# Mutating a nanobody against Helicobacter Cas2

The target was the CRISPR-associated endoribonuclease Cas2 from an unclassified Helicobacter, possibly just one domain of it.

Target sequence: MRILVMFDLPTNTKAERKKAARFRKELQNLGFFMIQYSVYVRVVRGNERQQSVANKVKAHLPPKGSVRMLTITEKQYENMDILIGEPKSKSEKITGEQLLFEF

Starting nanobody: EVQLVESGGGVVQPGGSLRLSCAASGFTFSDGFAYWYRQAAGIERELIASIDSDGDTDYADSVKGRFTISRDNSENTMYLQMNSLRAEDTGLYYCVKVYIINPETGRGEEVWGQGTLVTVSS

Structure prediction before any mutation:
């Protein structure tokens, strides 16, 4: 199963931007990676691991903004439609280095 | 180029053993999560084993006690040791790694191998 964390945090001040960056860092420390701007995902195996990770996310919430968390199955994640943009962008930044030599 | 290449699949009798290898190029296994999935014909992909950056492992109940995931950072390779193989273990085995593109944001993607076929038959 996968845990999705989606958020919209205030970034109008330097202090707000620092708090948003801290929350993104805490998600990375918890094993999440960003698939889209402000959309983070992590794989978990079983309900005990899901609950443990979910509780750690809740312990590191920013003071303001919107944060939403959803757990989905592996099948639901695999069936995600990518309607615009390149699929998962896997290897594209590394392939993009090769493409830069061609452009 | 970021790649994963599986090897070590083959035909084996029930009760036998195989060791699958997953070699990475263009990135390292030490930087986060890596997984083994399997897929039998007509069945959904199953997450069977995972290893994190600290070496902590998780297994599906269907393989626990029979399969062992491991990582050798000096060879940049992940392994799946499969013991006491059963007919229901037949399928394509994929290695997967989370690759972090931008450490400042945590932007990343999953890199998938091509799969290696394991067939357990008499």
């Amino acid at each position: 199963m996968r845990i999705l964390v989606m958020f919209d945090l205030p970034t109008n001040t330097k202090a707000e931007r620092k708090k948003a960056a801290r929350f993104r860092k805490e998600l990375q420390n918890l094993g999440f990676f960003m698939i889209q701007y402000s959309v983070y995902v992590r794989v978990v195996r079983g309900n005990e691991r899901q609950q443990s990770v979910a509780n750690k996310v809740k312990a590191h919430l920013p003071p303001k903004g919107s944060v939403r968390m959803l757990t989905i199955t592996e099948k639901q994640y695999e069936n995600m439609d990518i309607l615009i943009g390149e699929p998962k962008s896997k290897s594209e930044k590394i392939t993009g280095e090769q493409l830069l030599f061609e452009f | 180029e970021v790649q994963l290449v599986e090897s070590g699949g083959g035909v084996v009798q029930p009760g036998g053993s195989l060791r699958l290898s997953c070699a990475a190029s263009g990135f390292t296994f030490s930087d986060g999560f890596a997984y083994w999935y399997r897929q039998a014909a007509g069945i959904e992909r199953e997450l069977i084993a995972s290893i994190d950056s600290d070496g902590d492992t998780d297994y599906a109940d269907s393989v626990k006690g029979r399969f062992t995931i491991s990582r050798d950072n000096s060879e940049n390779t992940m392994y799946l040791q499969m013991n006491s193989l059963r007919a229901e273990d037949t399928g394509l085995y994929y290695c997967v790694k989370v690759y972090i593109i931008n450490p400042e944001t945590g932007r990343g993607e999953e890199v998938w191998g091509q799969g290696t076929l394991v067939t357990v038959s008499s």

Residues are numbered sequentially along each chain, not by an antibody scheme. All structures and binding effects here were predicted by a model, and experiments might show something different.

The target's site combined nonpolar F33, M34 and V43 with basic R2, R42, R45 and R49. The binder's CDR3 loop formed backbone hydrogen bonds with target M34, CDR1 lay against target R42 and V43, and CDR2 reached target R45 and R49. The framework also took part, meeting the target's helical residues E74, K75 and E78.

Each mutant was made from, and compared with, the best design so far, called the parent.

## 1. D58→W/T105→M

Binder D58, in CDR2, lay against target R45 and formed a salt bridge with target R49. Binder T105, in CDR3, touched target M34 and hydrogen-bonded through its backbone to target Q28 and Y40.

The mutant scored far below the parent. It could not be placed reliably on the target, so its contacts were unknown. Losing the salt bridge may have hurt, but either mutation could have been responsible.

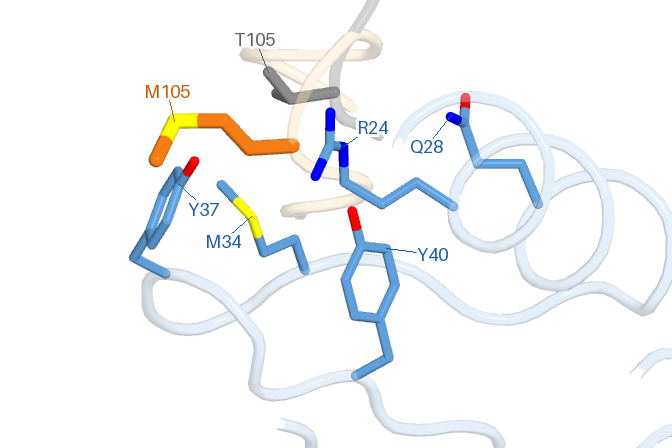
T105→M overlaid on the parent's pose, with the old side chain gray, the new one orange, and target R24, Q28, M34, Y37 and Y40 blue. Dashes in these pictures mark polar contacts in a single prediction; the discussion ignores those that don't recur across predictions.

## 2. Y99→Q/I100→A

In the binder's CDR3, Y99 had no consistent target contact and I100 only grazed target F33.

Predicted affinity decreased sharply, and no dependable pose emerged. The old contacts did not explain this, though one or both side chains may have supported the loop's shape.

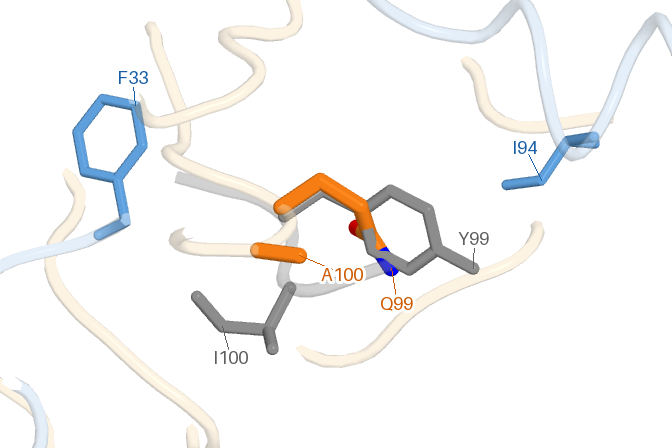
Y99→Q/I100→A overlaid on the parent's pose, with target F33 and I94.

## 3. E110→I

Binder E110, in CDR3, formed a salt bridge with target R2 and rested on target F33.

This mutant scored far below the parent, and its position on the target was uncertain. Isoleucine can pack against a ring but cannot pair with arginine, which suggested that the charge mattered.

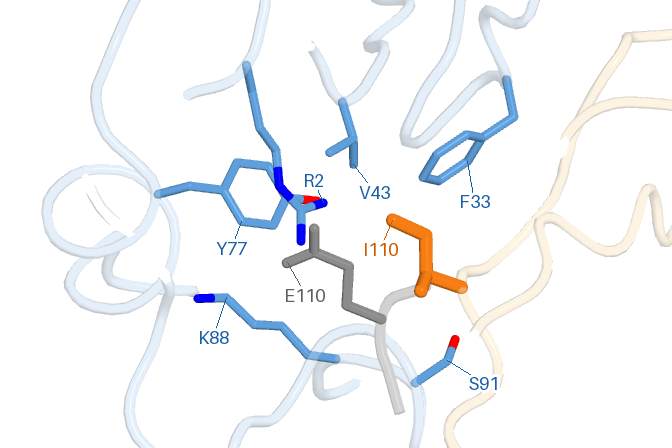
E110→I with target R2, F33, V43, Y77, K88 and S91.

## 4. R107→T

In CDR3, binder R107 lay against target M34.

The mutation brought a large decrease in predicted affinity and left no reliable pose. Threonine is short and branches near the backbone, so it perhaps could not cover the methionine as arginine's long side chain had.

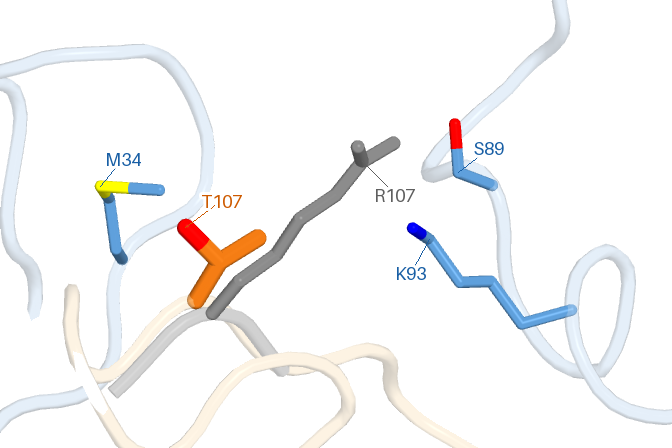
R107→T overlaid on the parent's pose, with target M34, S89 and K93.

## 5. I101→W

Binder I101, also in CDR3, made no lasting contact with the target.

The mutant scored far below the parent and had no well-defined placement. No lost side-chain contact accounted for this, although the bulky indole might have distorted the loop.

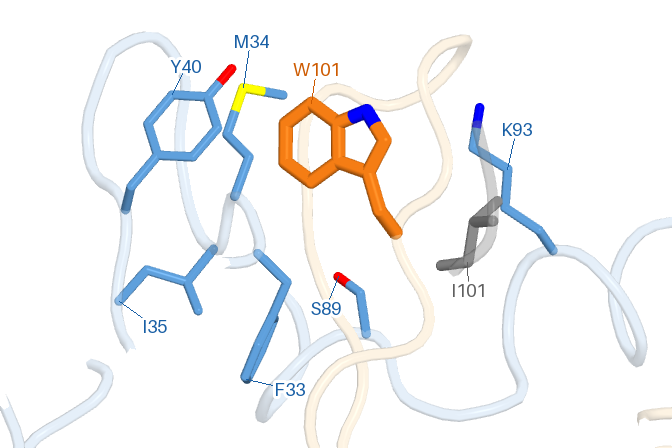
I101→W overlaid on the parent's pose, near target F33, M34, I35 and Y40.

## 6. V98→F/E104→V

Within the binder's CDR3, V98 packed against target F33, while E104 only brushed target Q28.

Predicted affinity decreased greatly, and the complex could not be modelled with confidence. Phenylalanine may have been too large for the valine's space, but its effect could not be separated from that of E104→V.

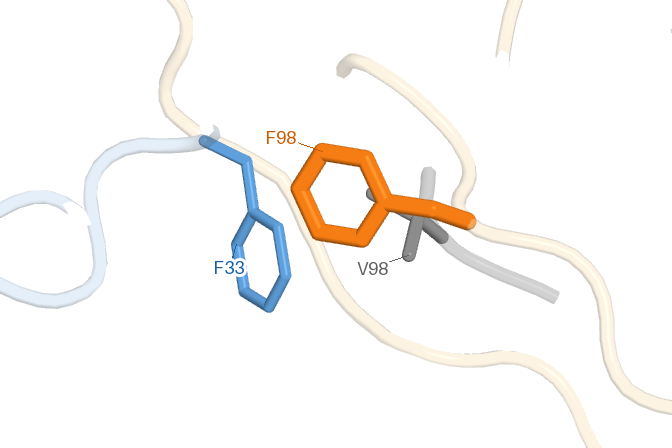
V98→F with target F33.

## 7. R107→V/E109→T

Binder R107 rested on target M34. Nearby in CDR3, E109 made only glancing contact with target F33, K88, S89 and S91.

The pair scored far below the parent, again without a trustworthy pose. This fitted the idea that short, branched side chains did not suit binder position 107, although E109→T may have contributed.

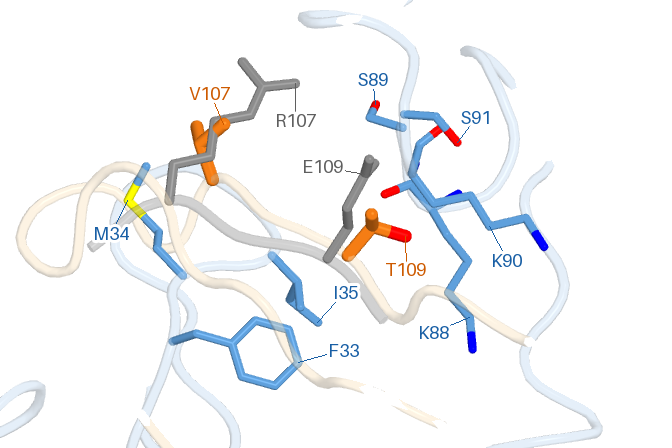
R107→V/E109→T overlaid on the parent's pose, near target F33, M34, K88, S89 and S91.

## 8. S50→T

Binder S50, in CDR2, had no consistent contact with the target.

Predicted affinity increased, and this mutant became the parent. The pose shifted, with the threonine lightly touching target V43 and R45. Such faint contacts hardly explained the gain, but the added methyl group may have helped the binder settle differently.

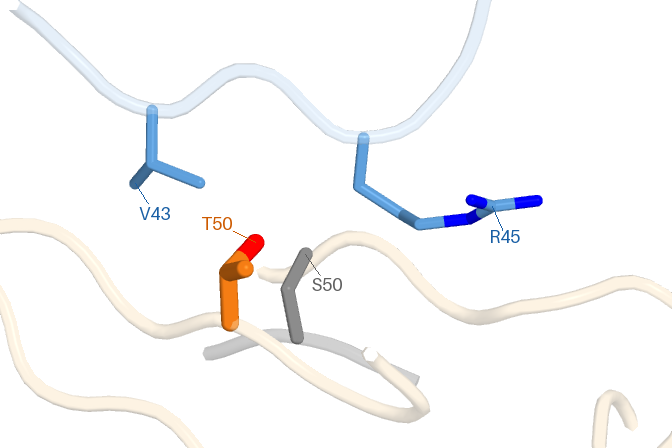
S50→T with target V43 and R45.

## 9. E104→D

In CDR3, binder E104 just reached target Q28.

The mutant scored about level with the parent, which was retained. Aspartate grazed the same target residue, suggesting that the length of this peripheral acid mattered little.

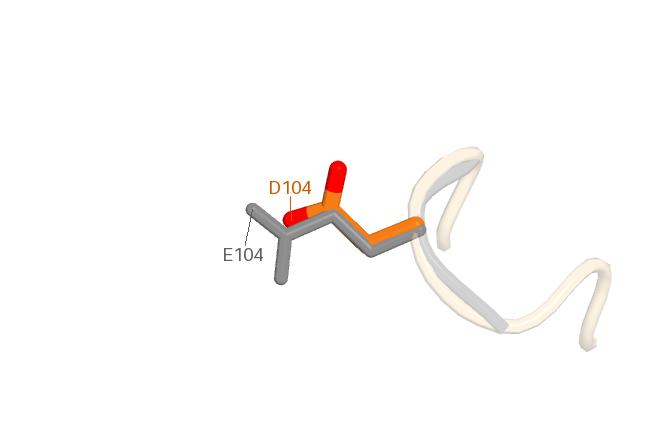
E104→D, with no target residue near enough to be drawn.

## 10. F33→Q/N102→D

The binder's own F33, in CDR1, packed against target G31 and R42. Binder N102, in CDR3, had no stable partner on the target.

This mutant scored above the parent, and both mutations were carried forward. Binder Q33 touched target V43 and hydrogen-bonded to its backbone, while binder D102 still lacked a steady contact. Two salt bridges appeared in CDR2, from binder D52 to target R42 and from binder D56 to target R49, although binder R107 came close to the similarly charged target K88.

Replacing the ring with a flexible amide plausibly let the acids reach the arginines, but neither mutation was tested alone.

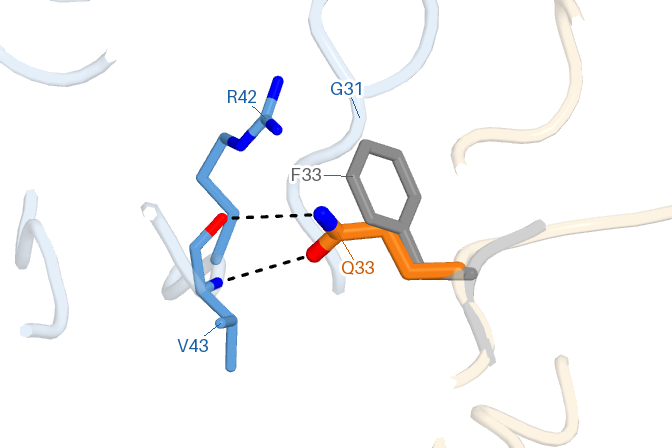
Binder F33→Q with target G31, R42 and V43.

## 11. T50→L/G106→S

Binder T50 grazed target V43 and R45. In CDR3, the backbone of binder G106 hydrogen-bonded to target Q28 and to the backbone of target M34.

Predicted affinity decreased steeply. The leucine packed against target V43, and the serine touched and hydrogen-bonded to target Q28 while keeping the bond to target M34. However, binder Q33 lost its packing with target V43, binder L47 left target E74, and binder D56 lost its bridge to target R49. Either larger side chain may have gained local contact at the expense of others.

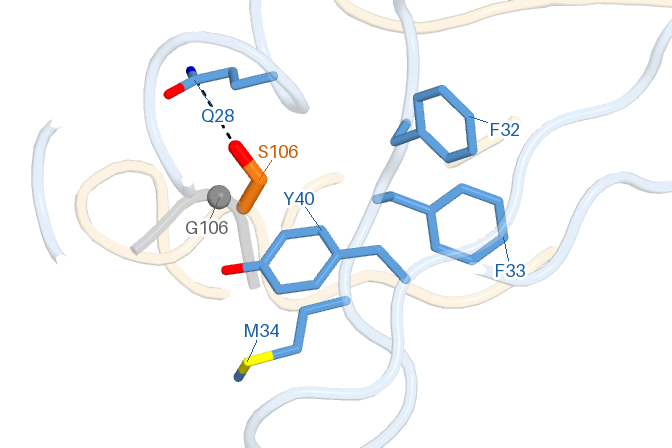
G106→S with target Q28, F32, F33, M34 and Y40.

## 12. Y99→R/R107→Y

Binder Y99 still had no regular target contact. Binder R107 lay on target M34, close to the positive charge of target K88.

Predicted affinity increased, and the pair joined the parent. The new tyrosine kept the packing with target M34 without the like-charge encounter, while the new arginine found no steady partner. Binder Q33 gained contact with target R42, and binder G106 lost its bond to target Q28. Relief of repulsion with a large side chain retained was a plausible cause, though Y99→R could have helped indirectly.

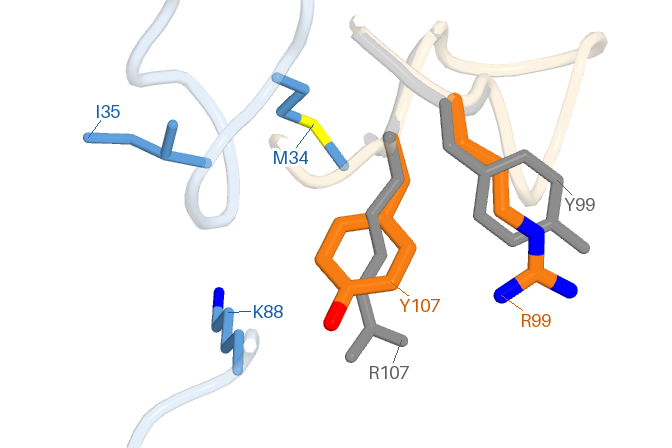
Y99→R/R107→Y with target M34, I35 and K88.

## 13. G106→A

Binder G106 shared a backbone-to-backbone hydrogen bond with target M34.

The mutant scored below the parent. Alanine kept that bond and pressed against target Q28, but binder T105 lost its backbone bond to that same glutamine. Binder framework residue L92 also lost contact with target F103. Together with the serine mutant, this suggested that even a small side chain crowded the loop here.

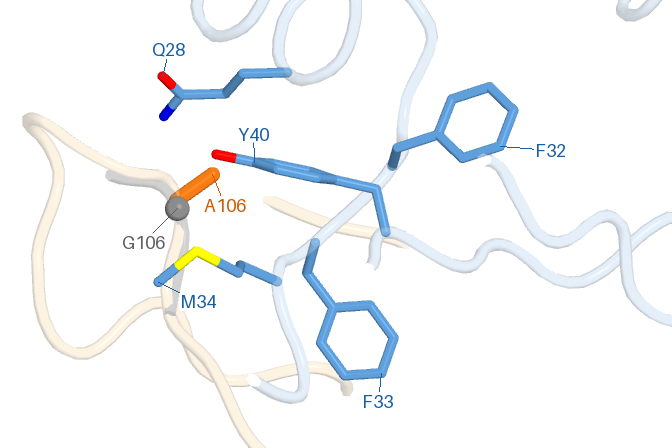
G106→A with target Q28, F32, F33, M34 and Y40.

## 14. Q33→R

Binder Q33 touched target R42 and V43 and hydrogen-bonded to the valine's backbone.

A large decrease in predicted affinity followed. Arginine still touched both residues, but it lacked the hydrogen bond and put a positive charge beside target R42, whose salt bridge with binder D52 disappeared. Repulsion and lost polar contacts probably outweighed the packing.

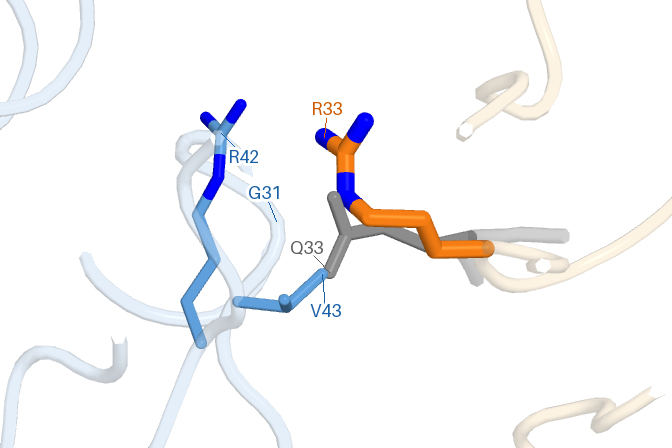
Q33→R with target G31, R42 and V43.

## 15. E110→Y

Binder E110 paired with target R2, lay on target F33 and made a backbone hydrogen bond to target S91.

This mutant scored far below the parent. Tyrosine hydrogen-bonded to target R2 and packed against target R2, F33 and Y77. The salt bridge and the bond to target S91 were gone, as was binder L92's contact with target F103. As with isoleucine, a neutral side chain apparently could not replace the acid.

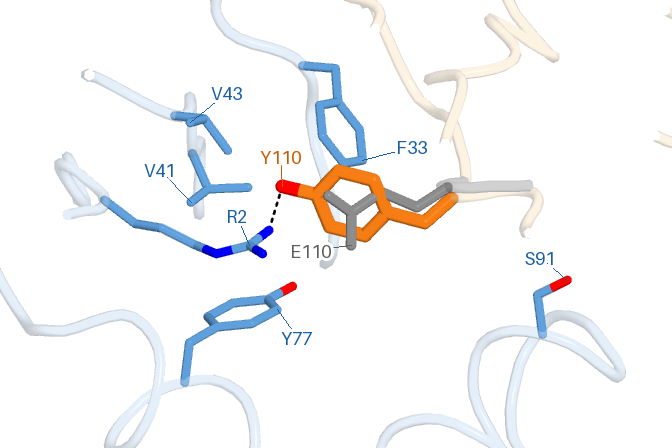
E110→Y near target R2, F33, Y77 and S91.

## 16. T105→I/E109→L

Binder T105 touched target M34 and bonded through its backbone to target Q28 and Y40. Binder E109 rested against target S89.

Predicted affinity decreased. In a shifted pose, isoleucine kept the contacts with target M34 and Y40 but not Q28, and leucine only skimmed target F33. In the framework, binder Y37 lost packing with target E74, and binder L92 with target F103. One or both hydrophobic replacements may have unsettled the wider fit.

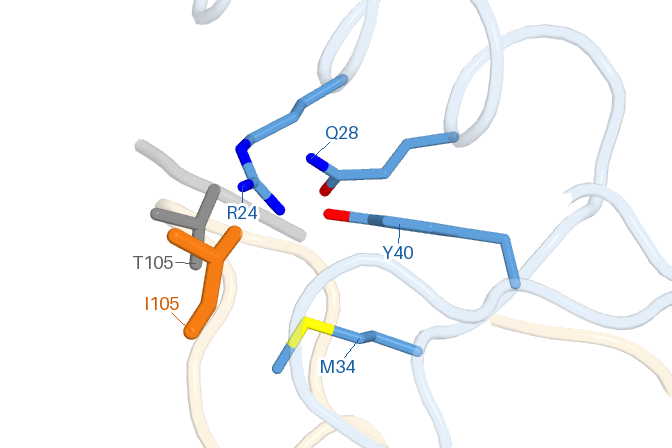
T105→I with target R24, Q28, M34 and Y40.

## 17. Q33→Y

In the parent, binder Q33 lay against target R42 and V43, bonding to the latter's backbone.

The tyrosine mutant scored far below the parent. It packed against target G31 and R42, as the original phenylalanine had, and hydrogen-bonded to that arginine. Meanwhile, binder D52 and D56 lost their salt bridges, and binder D58 stopped packing against target R49. Those bridges were absent with both aromatic residues, suggesting that a ring here kept the CDR2 acids from their partners.

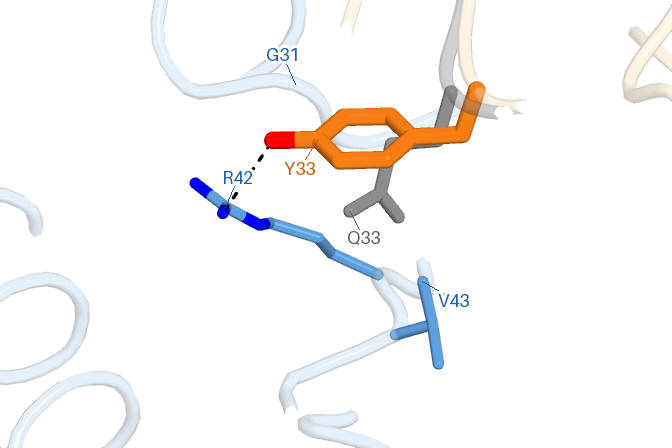
Q33→Y with target G31, R42 and V43.

## 18. Y35→R/D52→Y

Binder Y35, in CDR1, rested on target V43, and binder D52 formed a salt bridge with target R42.

Predicted affinity decreased sharply. The pose moved, and the new arginine touched target V43 but sat near the positive target R2. The new tyrosine offered target R42 only packing. Binder Q33 lost contact with target R42, and binder L92 with target F103. Both mutations probably worsened the charge match, in unknown proportions.

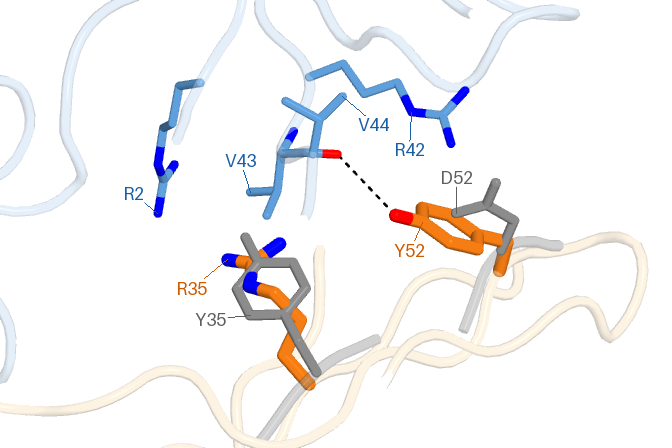
Y35→R/D52→Y with target R2, R42, V43 and V44.

## 19. T50→S/I100→L

Binder T50 lightly touched target V43 and R45, and binder I100 grazed target F33.

The mutant scored far below the parent. Serine brushed only target R45, while leucine kept the faint contact with target F33. These small differences did not explain so large a drop. Undoing S50→T likely contributed, and leucine may have altered the shape of CDR3.

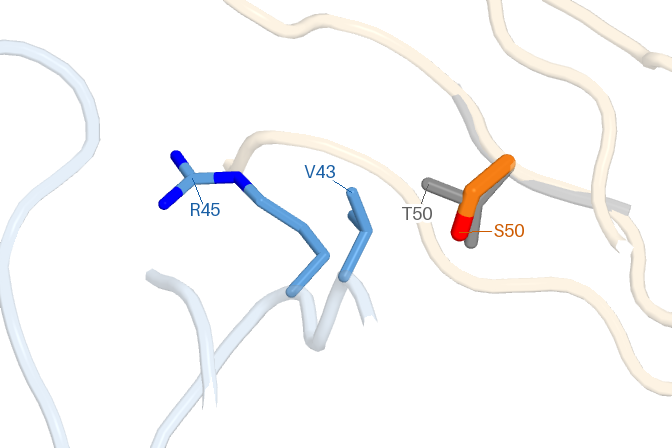
T50→S with target V43 and R45.

## The final design and what the target wanted

The best design was mutant 12, carrying F33→Q/S50→T/Y99→R/N102→D/R107→Y. It scored far above the starting nanobody, and its interface was predicted with confidence.

Final sequence: EVQLVESGGGVVQPGGSLRLSCAASGFTFSDGQAYWYRQAAGIERELIATIDSDGDTDYADSVKGRFTISRDNSENTMYLQMNSLRAEDTGLYYCVKVRIIDPETGYGEEVWGQGTLVTVSS

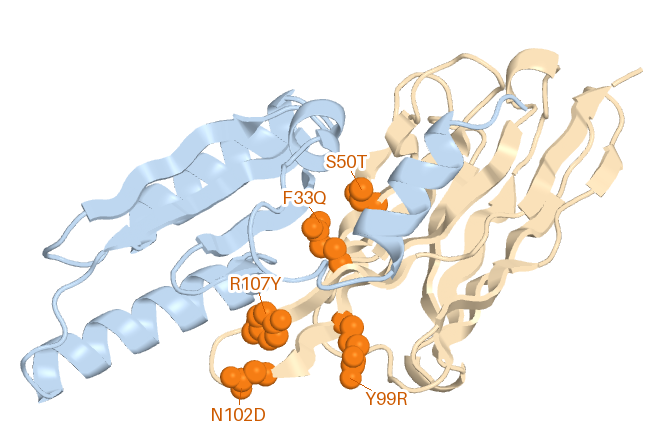
The final complex, with the target pale blue, the binder pale orange and the side chains that differ from the start as orange spheres.

The predictions favored acids facing the target's arginines: binder E110 at target R2, binder D52 at target R42, and binder D56 and D58 at target R49. Around target V43, they favored a binder with glutamine at 33, threonine at 50 and tyrosine retained at 35.

Along target M34, the preferred CDR3 kept its backbone hydrogen bonds, with glycine at 106 and a large side chain at 107, uncharged tyrosine in the best design. It also retained V98, I100, I101 and T105, although the isoleucines had little direct contact. Binder framework residues Y37, E44 and R45 met target E74, K75 and E78, but were never varied.

The predictions argued against positive charges beside target R2 or R42, an aromatic ring at binder position 33, added bulk at 101 or 106, and short, branched residues at 107. Designs that gave up salt bridges for extra packing repeatedly scored below their parents.